# Fitting a nanobody to an archaeal S49 family peptidase

A binder for this site must cover nonpolar atoms without depriving nearby charges of water or a bonding partner. The target, an archaeal S49 family peptidase, presents a largely helical surface where cysteine, methionine and alanine lie beside acidic side chains and an arginine.

The target sequence, possibly a single domain: MTPRERELMTGMGNCYASCHEDFEHTVEMVGDARGLSIDQVKSMLEDIRGKYGKDLDYQKLRGRLPKDFPL

The starting nanobody: EVQLVESGGGVVQPGGSLRLSCAASGFTVSPSGLYWYRQAAGIERELIASIKRDGSTKYVDSVKGRFTISRDNSENTMYLQMNSLRAEDTGLYYCAALVVDEDAGNNVVWYWGQGTLVTVSS

Predicted structure:
Amino acid sequence: MTPRERELMTGMGNCYASCHEDFEHTVEMVGDARGLSIDQVKSMLEDIRGKYGKDLDYQKLRGRLPKDFPL
Amino acid sequence: EVQLVESGGGVVQPGGSLRLSCAASGFTVSPSGLYWYRQAAGIERELIASIKRDGSTKYVDSVKGRFTISRDNSENTMYLQMNSLRAEDTGLYYCAALVVDEDAGNNVVWYWGQGTLVTVSS
């Protein structure tokens, strides 16, 4: 996972752990902090899952988020 | 040290107004999304208003048209103007910011104020 990809996944987890918002709010909040649109964040998250979805590093970061998030 | 400090809470009659302030120190608010939450007794805290970096705003339906979030980046401060207050607006009001923190590995981090109490009572 690149540093930028890891920052995004870590940001999703940090945001959710603090405020417990739904997926759409979490994406919007993290995106705004990074200067990214909702669609840009969603596209990057899909790409990260496609590249690394079976990796233990990804699974650890993903585990911080609700199971019903589409990741 | 990063801090957010709310002020402006108090006791007000129904139909009244209050203006909450949230002063930031240890970081600059301009590159951050800023948020107001409230928590009534026995209820999970609730996101009620947000303001993005570009100044665009969102509100939950229960406060829309009555509350206005704003930011003054030159004063490093956020505000919540609350008009037409109702008893159900009573609660502890928190400001929060989502910040990219270089000391936290360039990760996004939430910072919260301690809250200011708003009581709407006749």

All structures and changes in binding are computed predictions, unconfirmed by measurement. Numbering is sequential along each chain and follows no antibody scheme. Each mutant is made from the incumbent, the best design so far, and compared with it.

## Leu98Tyr + Val108Trp

Both mutations enlarge side chains in CDR3, the binder's third variable loop. Leu98 lies against target Cys15, Met29, Val30 and Ala33. Val108 touches target Ala33 and Arg34, and its backbone hydrogen-bonds to Asn14.

The pair is predicted to be severely damaging. No reliable binding mode emerges, possibly because the rings overcrowd the interface.

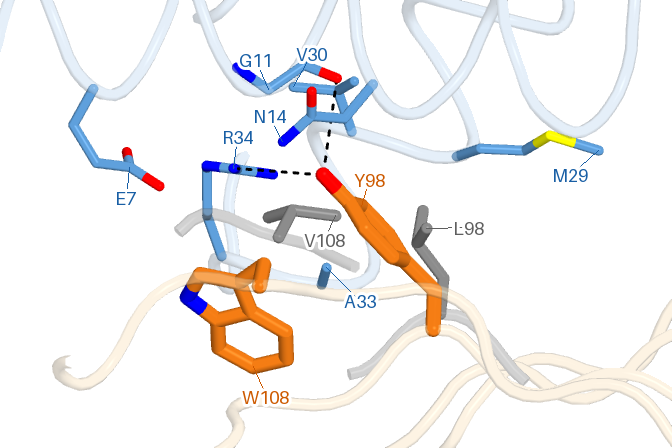
Leu98Tyr + Val108Trp near target Asn14, Met29 and Ala33, with old side chains gray, new ones orange and target residues blue. These views use one predicted model apiece and draw its polar contacts as dashes; only those that persist from model to model count as bonds in the text.

## Asn106Gly + Asn107Asp

In CDR3, Asn106 hydrogen-bonds to target Glu7 and, through its backbone, to Arg34. Asn107 rests on target Thr10.

This mutant is expected to reduce affinity. Gly106 keeps only the backbone bond, Asp107 merely grazes the target, and binder Val100 loses contact with Arg34. These losses, or the added negative charge near Glu7, may be responsible.

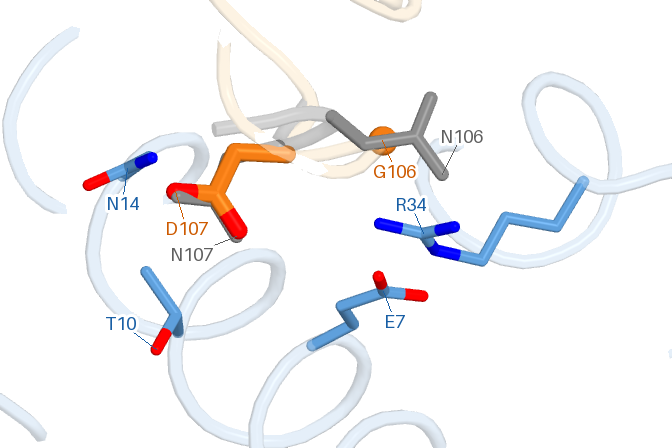
Asn106Gly + Asn107Asp beside target Glu7, Thr10, Asn14 and Arg34.

## Leu98Ser

A small polar residue replaces the CDR3 leucine that covers target Cys15, Met29, Val30 and Ala33.

Affinity is expected to fall sharply, and the binder cannot be placed with confidence. Serine probably leaves this hydrophobic patch poorly covered.

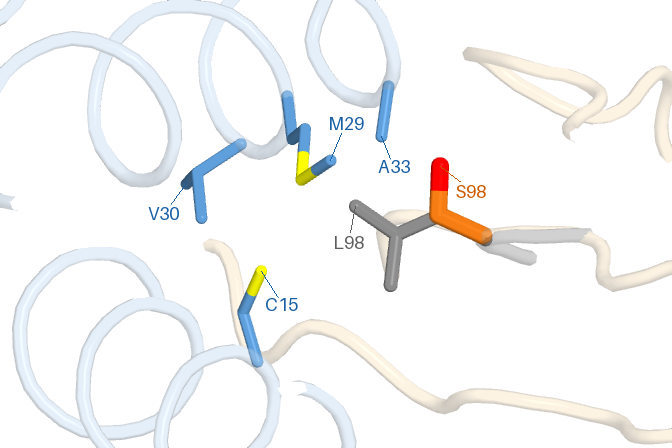
Leu98Ser, superimposed on the incumbent's pose, with target Cys15, Met29, Val30 and Ala33.

## Val108Gln + Trp110Tyr

Glutamine replaces the valine beside target Ala33 and Arg34, while tyrosine replaces the CDR3 tryptophan spanning target Cys15, Ser18, Cys19 and Met29.

The combination is predicted to be very damaging. Its bound geometry is uncertain, but burying more polar groups at either position could be costly.

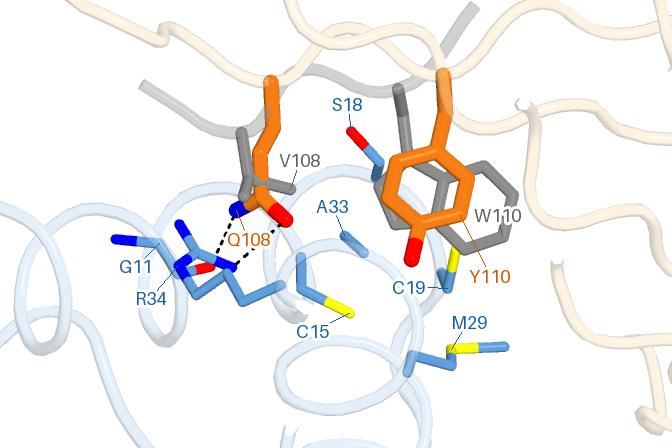
Val108Gln + Trp110Tyr among target Cys15, Ser18, Cys19, Met29, Ala33 and Arg34.

## Arg53Gln + Asn107Ser

Arg53, in CDR2, lies against target Asp32 and makes hydrogen bonds involving both residues' backbones. Binder Asn107 touches target Thr10.

These mutations are expected to reduce affinity greatly. No dependable complex is modelled, so a weakened hold on Asp32 is only one possible cause.

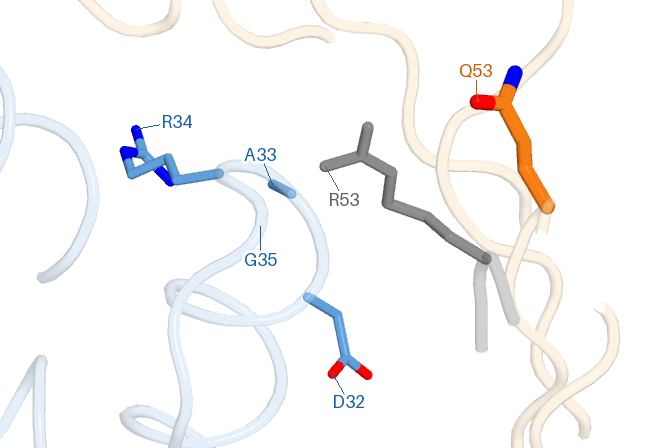
Arg53Gln beside target Asp32, Ala33, Arg34 and Gly35.

## Tyr35Arg + Arg53Gly

The CDR1 tyrosine resting on target Met29 becomes charged, and binder position 53 loses the side chain that meets target Asp32.

Heavy damage to binding is predicted, with no clear docking arrangement. Arginine may suit the nonpolar methionine poorly, and glycine may loosen CDR2.

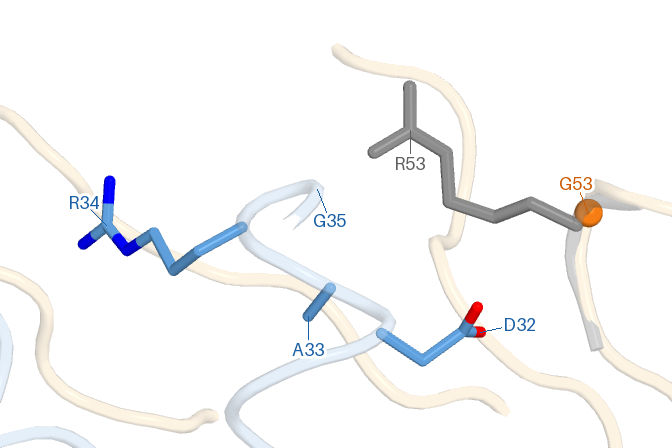
Arg53Gly, overlaid on the incumbent's pose, near target Asp32 through Gly35.

## Tyr35Ile + Val108Asp

Isoleucine replaces the binder's ring on target Met29, and aspartate replaces its valine against target Ala33 and Arg34.

A large reduction in affinity is expected, and the binding mode is unresolved. Even near an arginine, a carboxylate can be expensive to bury, although the missing ring may matter too.

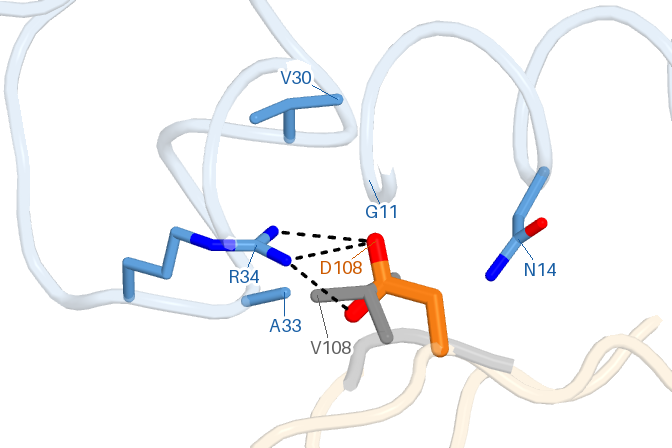
Val108Asp among target Gly11, Asn14, Val30, Ala33 and Arg34.

## Lys52Asn + Val100Gln

Lys52, in CDR2, lies along target Glu28 and Asp32 and forms a salt bridge with Glu28. Val100, in CDR3, touches target Arg34.

This pair is predicted to be highly damaging and yields no trustworthy complex. Short, neutral asparagine cannot preserve the salt bridge, a plausible cost that cannot be separated from that of Val100Gln.

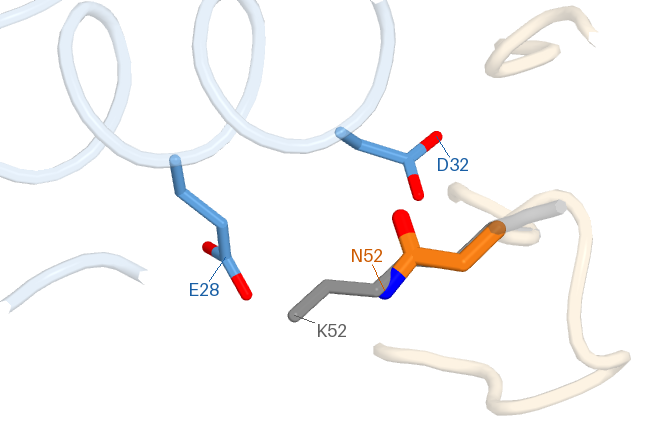
Lys52Asn, placed on the incumbent's pose, facing target Glu28 and Asp32.

## Asn106Gln + Asn107His

Both CDR3 asparagines become larger residues. The first bonds to target Glu7 and Arg34, and the second contacts Thr10.

The mutant is expected to reduce affinity steeply. Its placement is uncertain, though the extra bulk may disturb the loop's fit.

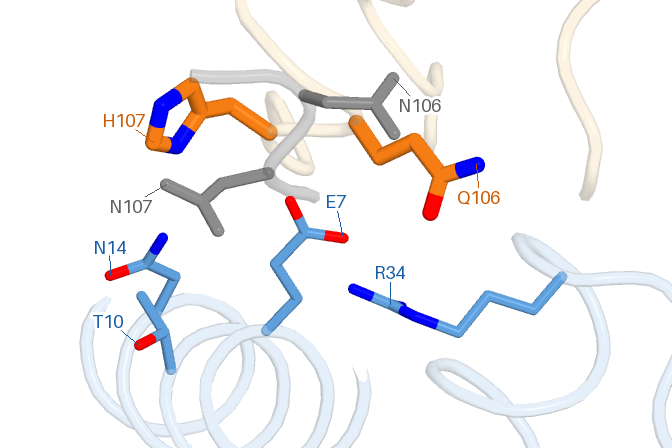
Asn106Gln + Asn107His near target Glu7, Thr10, Asn14 and Arg34.

## Trp110Met

A flexible thioether replaces the rigid CDR3 indole that touches target Cys15, Ser18, Cys19 and Met29.

The mutation is predicted to be advantageous, and this mutant becomes the incumbent. Met110 touches only Ser18 and Cys19, and binder Trp112 loses its packing against Cys19. The contacts alone do not explain the gain, but methionine may fit with less strain.

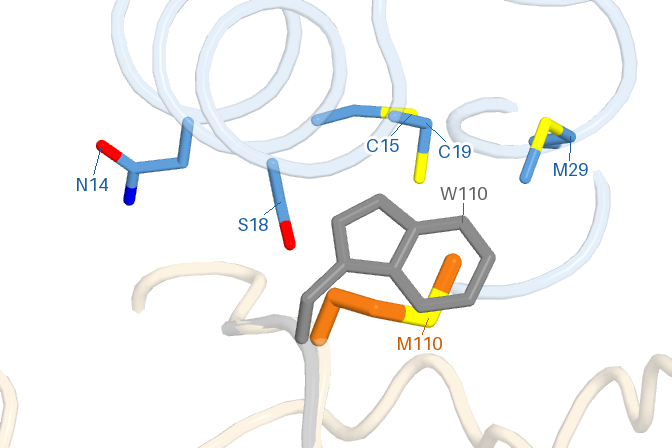
Trp110Met beside target Cys15, Ser18, Cys19 and Met29.

## Asn106Trp + Met110Leu

In the incumbent, the backbone of Asn106 bonds to target Arg34, and Met110 meets target Ser18 and Cys19.

Replacing both is expected to reduce affinity greatly. Trp106 and Leu110 preserve those contacts, although binder Val100 separates from Arg34. Tryptophan's bulk or leucine's branching may distort the loop, but the size of the loss is unexplained.

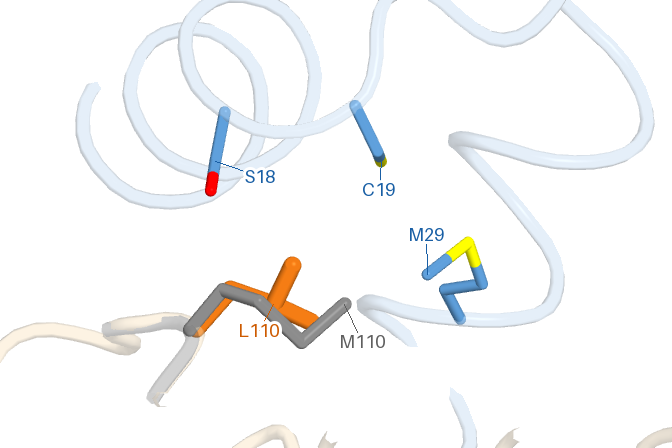
Met110Leu with target Ser18, Cys19 and Met29.

## Leu98Phe + Val108Ile

Two hydrophobic binder residues grow. Leu98 now contacts target Met29 and Ala33, while Val108 touches Ala33 and Arg34 and bonds to Asn14.

The change is predicted to be damaging. Phe98 gains Cys15 and Val30 but loses Ala33, and Ile108 adds Val30. The additional contact may reflect crowding rather than a better fit.

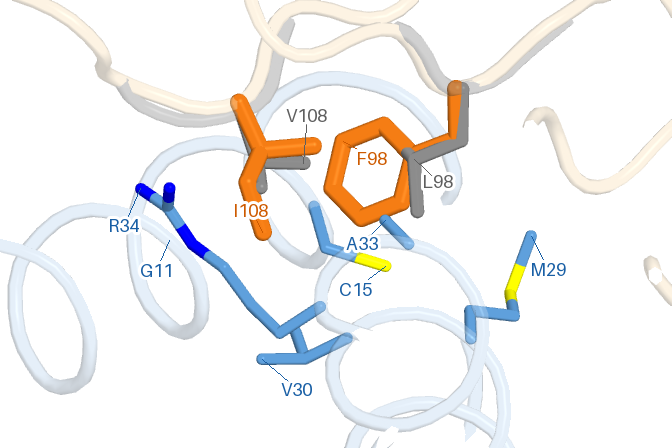
Leu98Phe + Val108Ile near target Cys15, Met29, Val30, Ala33 and Arg34.

## Val108Lys

A long, positive side chain replaces the binder's valine against target Ala33 and Arg34.

This mutation alone is expected to reduce affinity severely, leaving no convincing bound arrangement. Lysine may be too large here, costly to bury, or repelled by Arg34.

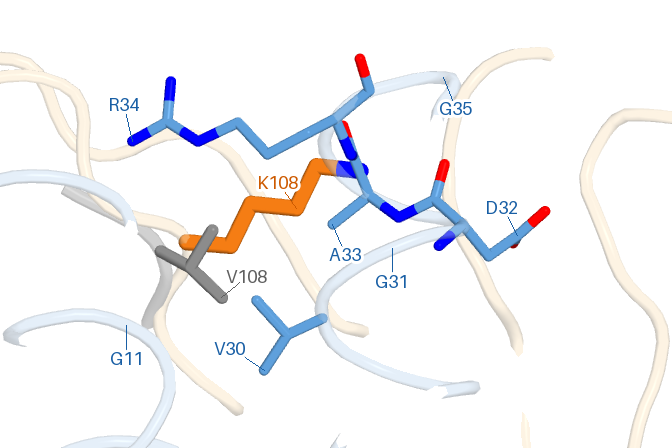
Val108Lys, superimposed on the incumbent's pose, near target Gly11, Val30, Ala33 and Arg34.

## Val100Asp

The CDR3 valine resting on target Arg34 becomes acidic.

Lower affinity is expected. Asp100 nevertheless forms a salt bridge with Arg34, while binder Leu98 and Val108 gain contacts with target Val30 and Gly11, respectively. The ion pair may not repay the cost of shedding water and losing valine's nonpolar contact.

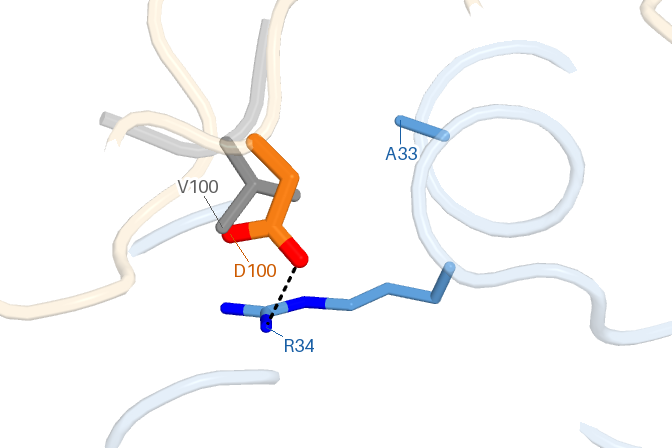
Val100Asp beside target Ala33 and Arg34.

## Ser32Ala + Val99Phe

Ser32, in CDR1, only brushes target Asp32. Val99, in CDR3, has no persistent target contact.

Together the mutations are expected to enhance affinity, and both join Met110 in the incumbent. Ala32 still only brushes Asp32, and Phe99 grazes target Ala33. Elsewhere, binder Tyr37 and Trp112 gain packing against target Cys19, and binder Arg53 bonds to the backbone of Ala33. The benefit may be indirect, arising from how the loops sit.

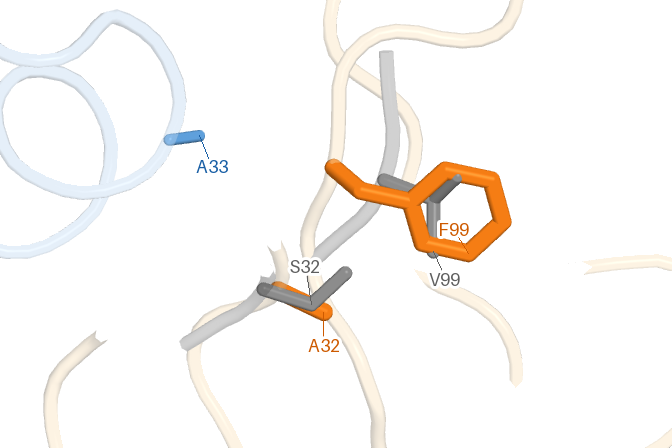
Ser32Ala + Val99Phe with target Ala33.

## Tyr35Ile + Val100Asp

These mutations alter the binder's tyrosine on target Met29 and its valine on target Arg34.

The result is predicted to be severely damaging, with no well-defined complex. Val100Asp alone has a milder predicted cost in the previous incumbent, which suggests that losing the ring adds harm.

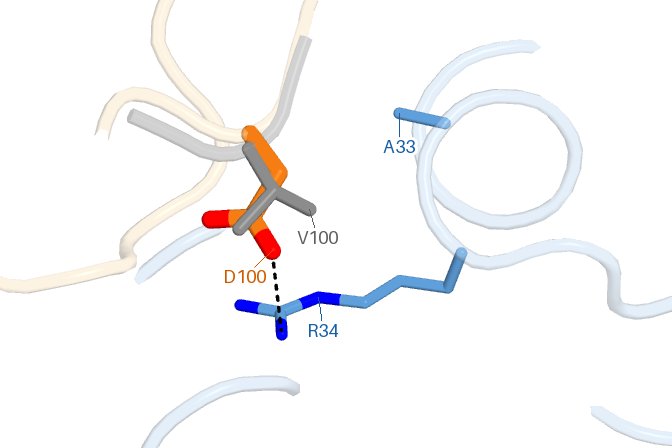
Val100Asp near target Ala33 and Arg34.

## Pro31Ile + Val108Ala

Pro31, in CDR1, scarcely reaches target Ala33. Binder Val108 lies against Ala33 and Arg34, with its backbone bonded to target Asn14.

This pair is predicted to be advantageous, and both mutations are kept. Ile31 makes no lasting target contact, while Ala108 retains only the backbone bond. Alanine may ease crowding, or removing proline may relax CDR1, but neither mutation can be credited alone.

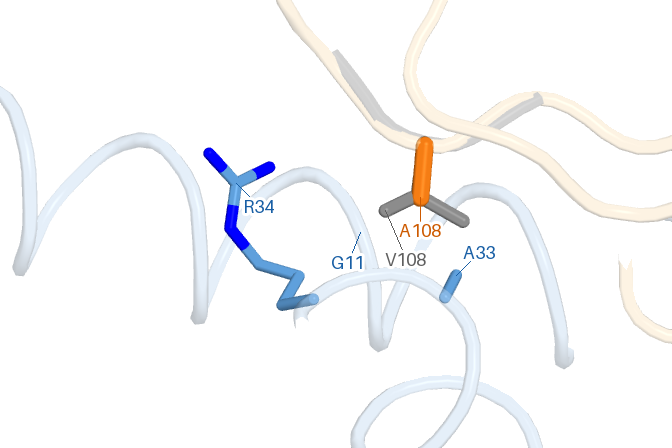
Val108Ala beside target Gly11, Ala33 and Arg34.

## The design and its interface

The best design overall carries Pro31Ile + Ser32Ala + Val99Phe + Val108Ala + Trp110Met. Its interface is confidently modelled, and its predicted binding is far better than that of the starting nanobody.

Its sequence: EVQLVESGGGVVQPGGSLRLSCAASGFTVSIAGLYWYRQAAGIERELIASIKRDGSTKYVDSVKGRFTISRDNSENTMYLQMNSLRAEDTGLYYCAALFVDEDAGNNAVMYWGQGTLVTVSS

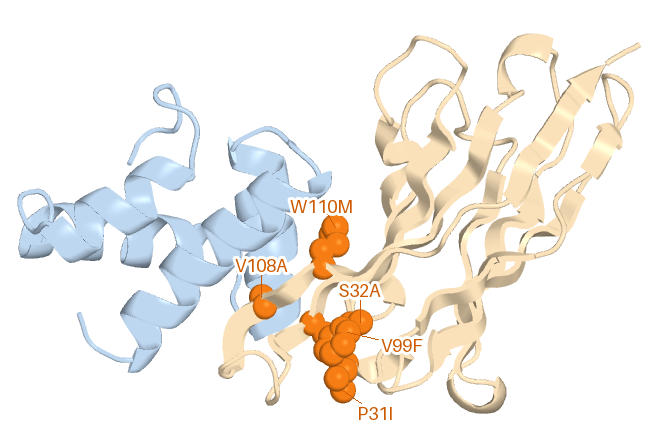
The whole complex, with the target pale blue, the binder pale orange and side chains that differ from the start as orange spheres.

The predictions favor a hydrophobic center of moderate bulk, with binder Leu98 over target Met29, Val30 and Ala33, and aromatic Tyr35 against Met29. They also favor flexible methionine at binder position 110, beside target Ser18 and Cys19, and a small nonpolar residue at 108, whose backbone bonds to target Asn14.

Around this center, the favored design pairs binder Lys52 and Lys58 with target Glu28, Arg53 with target Asp32, and Asn106 and Asn107 with target Glu7 and Thr10. Nonpolar Val100 rests on target Arg34. Framework Tyr37 and Trp112 hydrogen-bond to target Glu21 and Ser18, respectively, although they, like Lys58, are never varied.

The predictions argue against serine at binder position 98, lysine at 108 and aspartate at 100. Less directly, paired mutations caution against enlarging 98 and 108 or replacing Tyr35, Lys52, Arg53 or the two asparagines. On this surface, they favor side chains that appear to fit without strain over those that simply add contacts.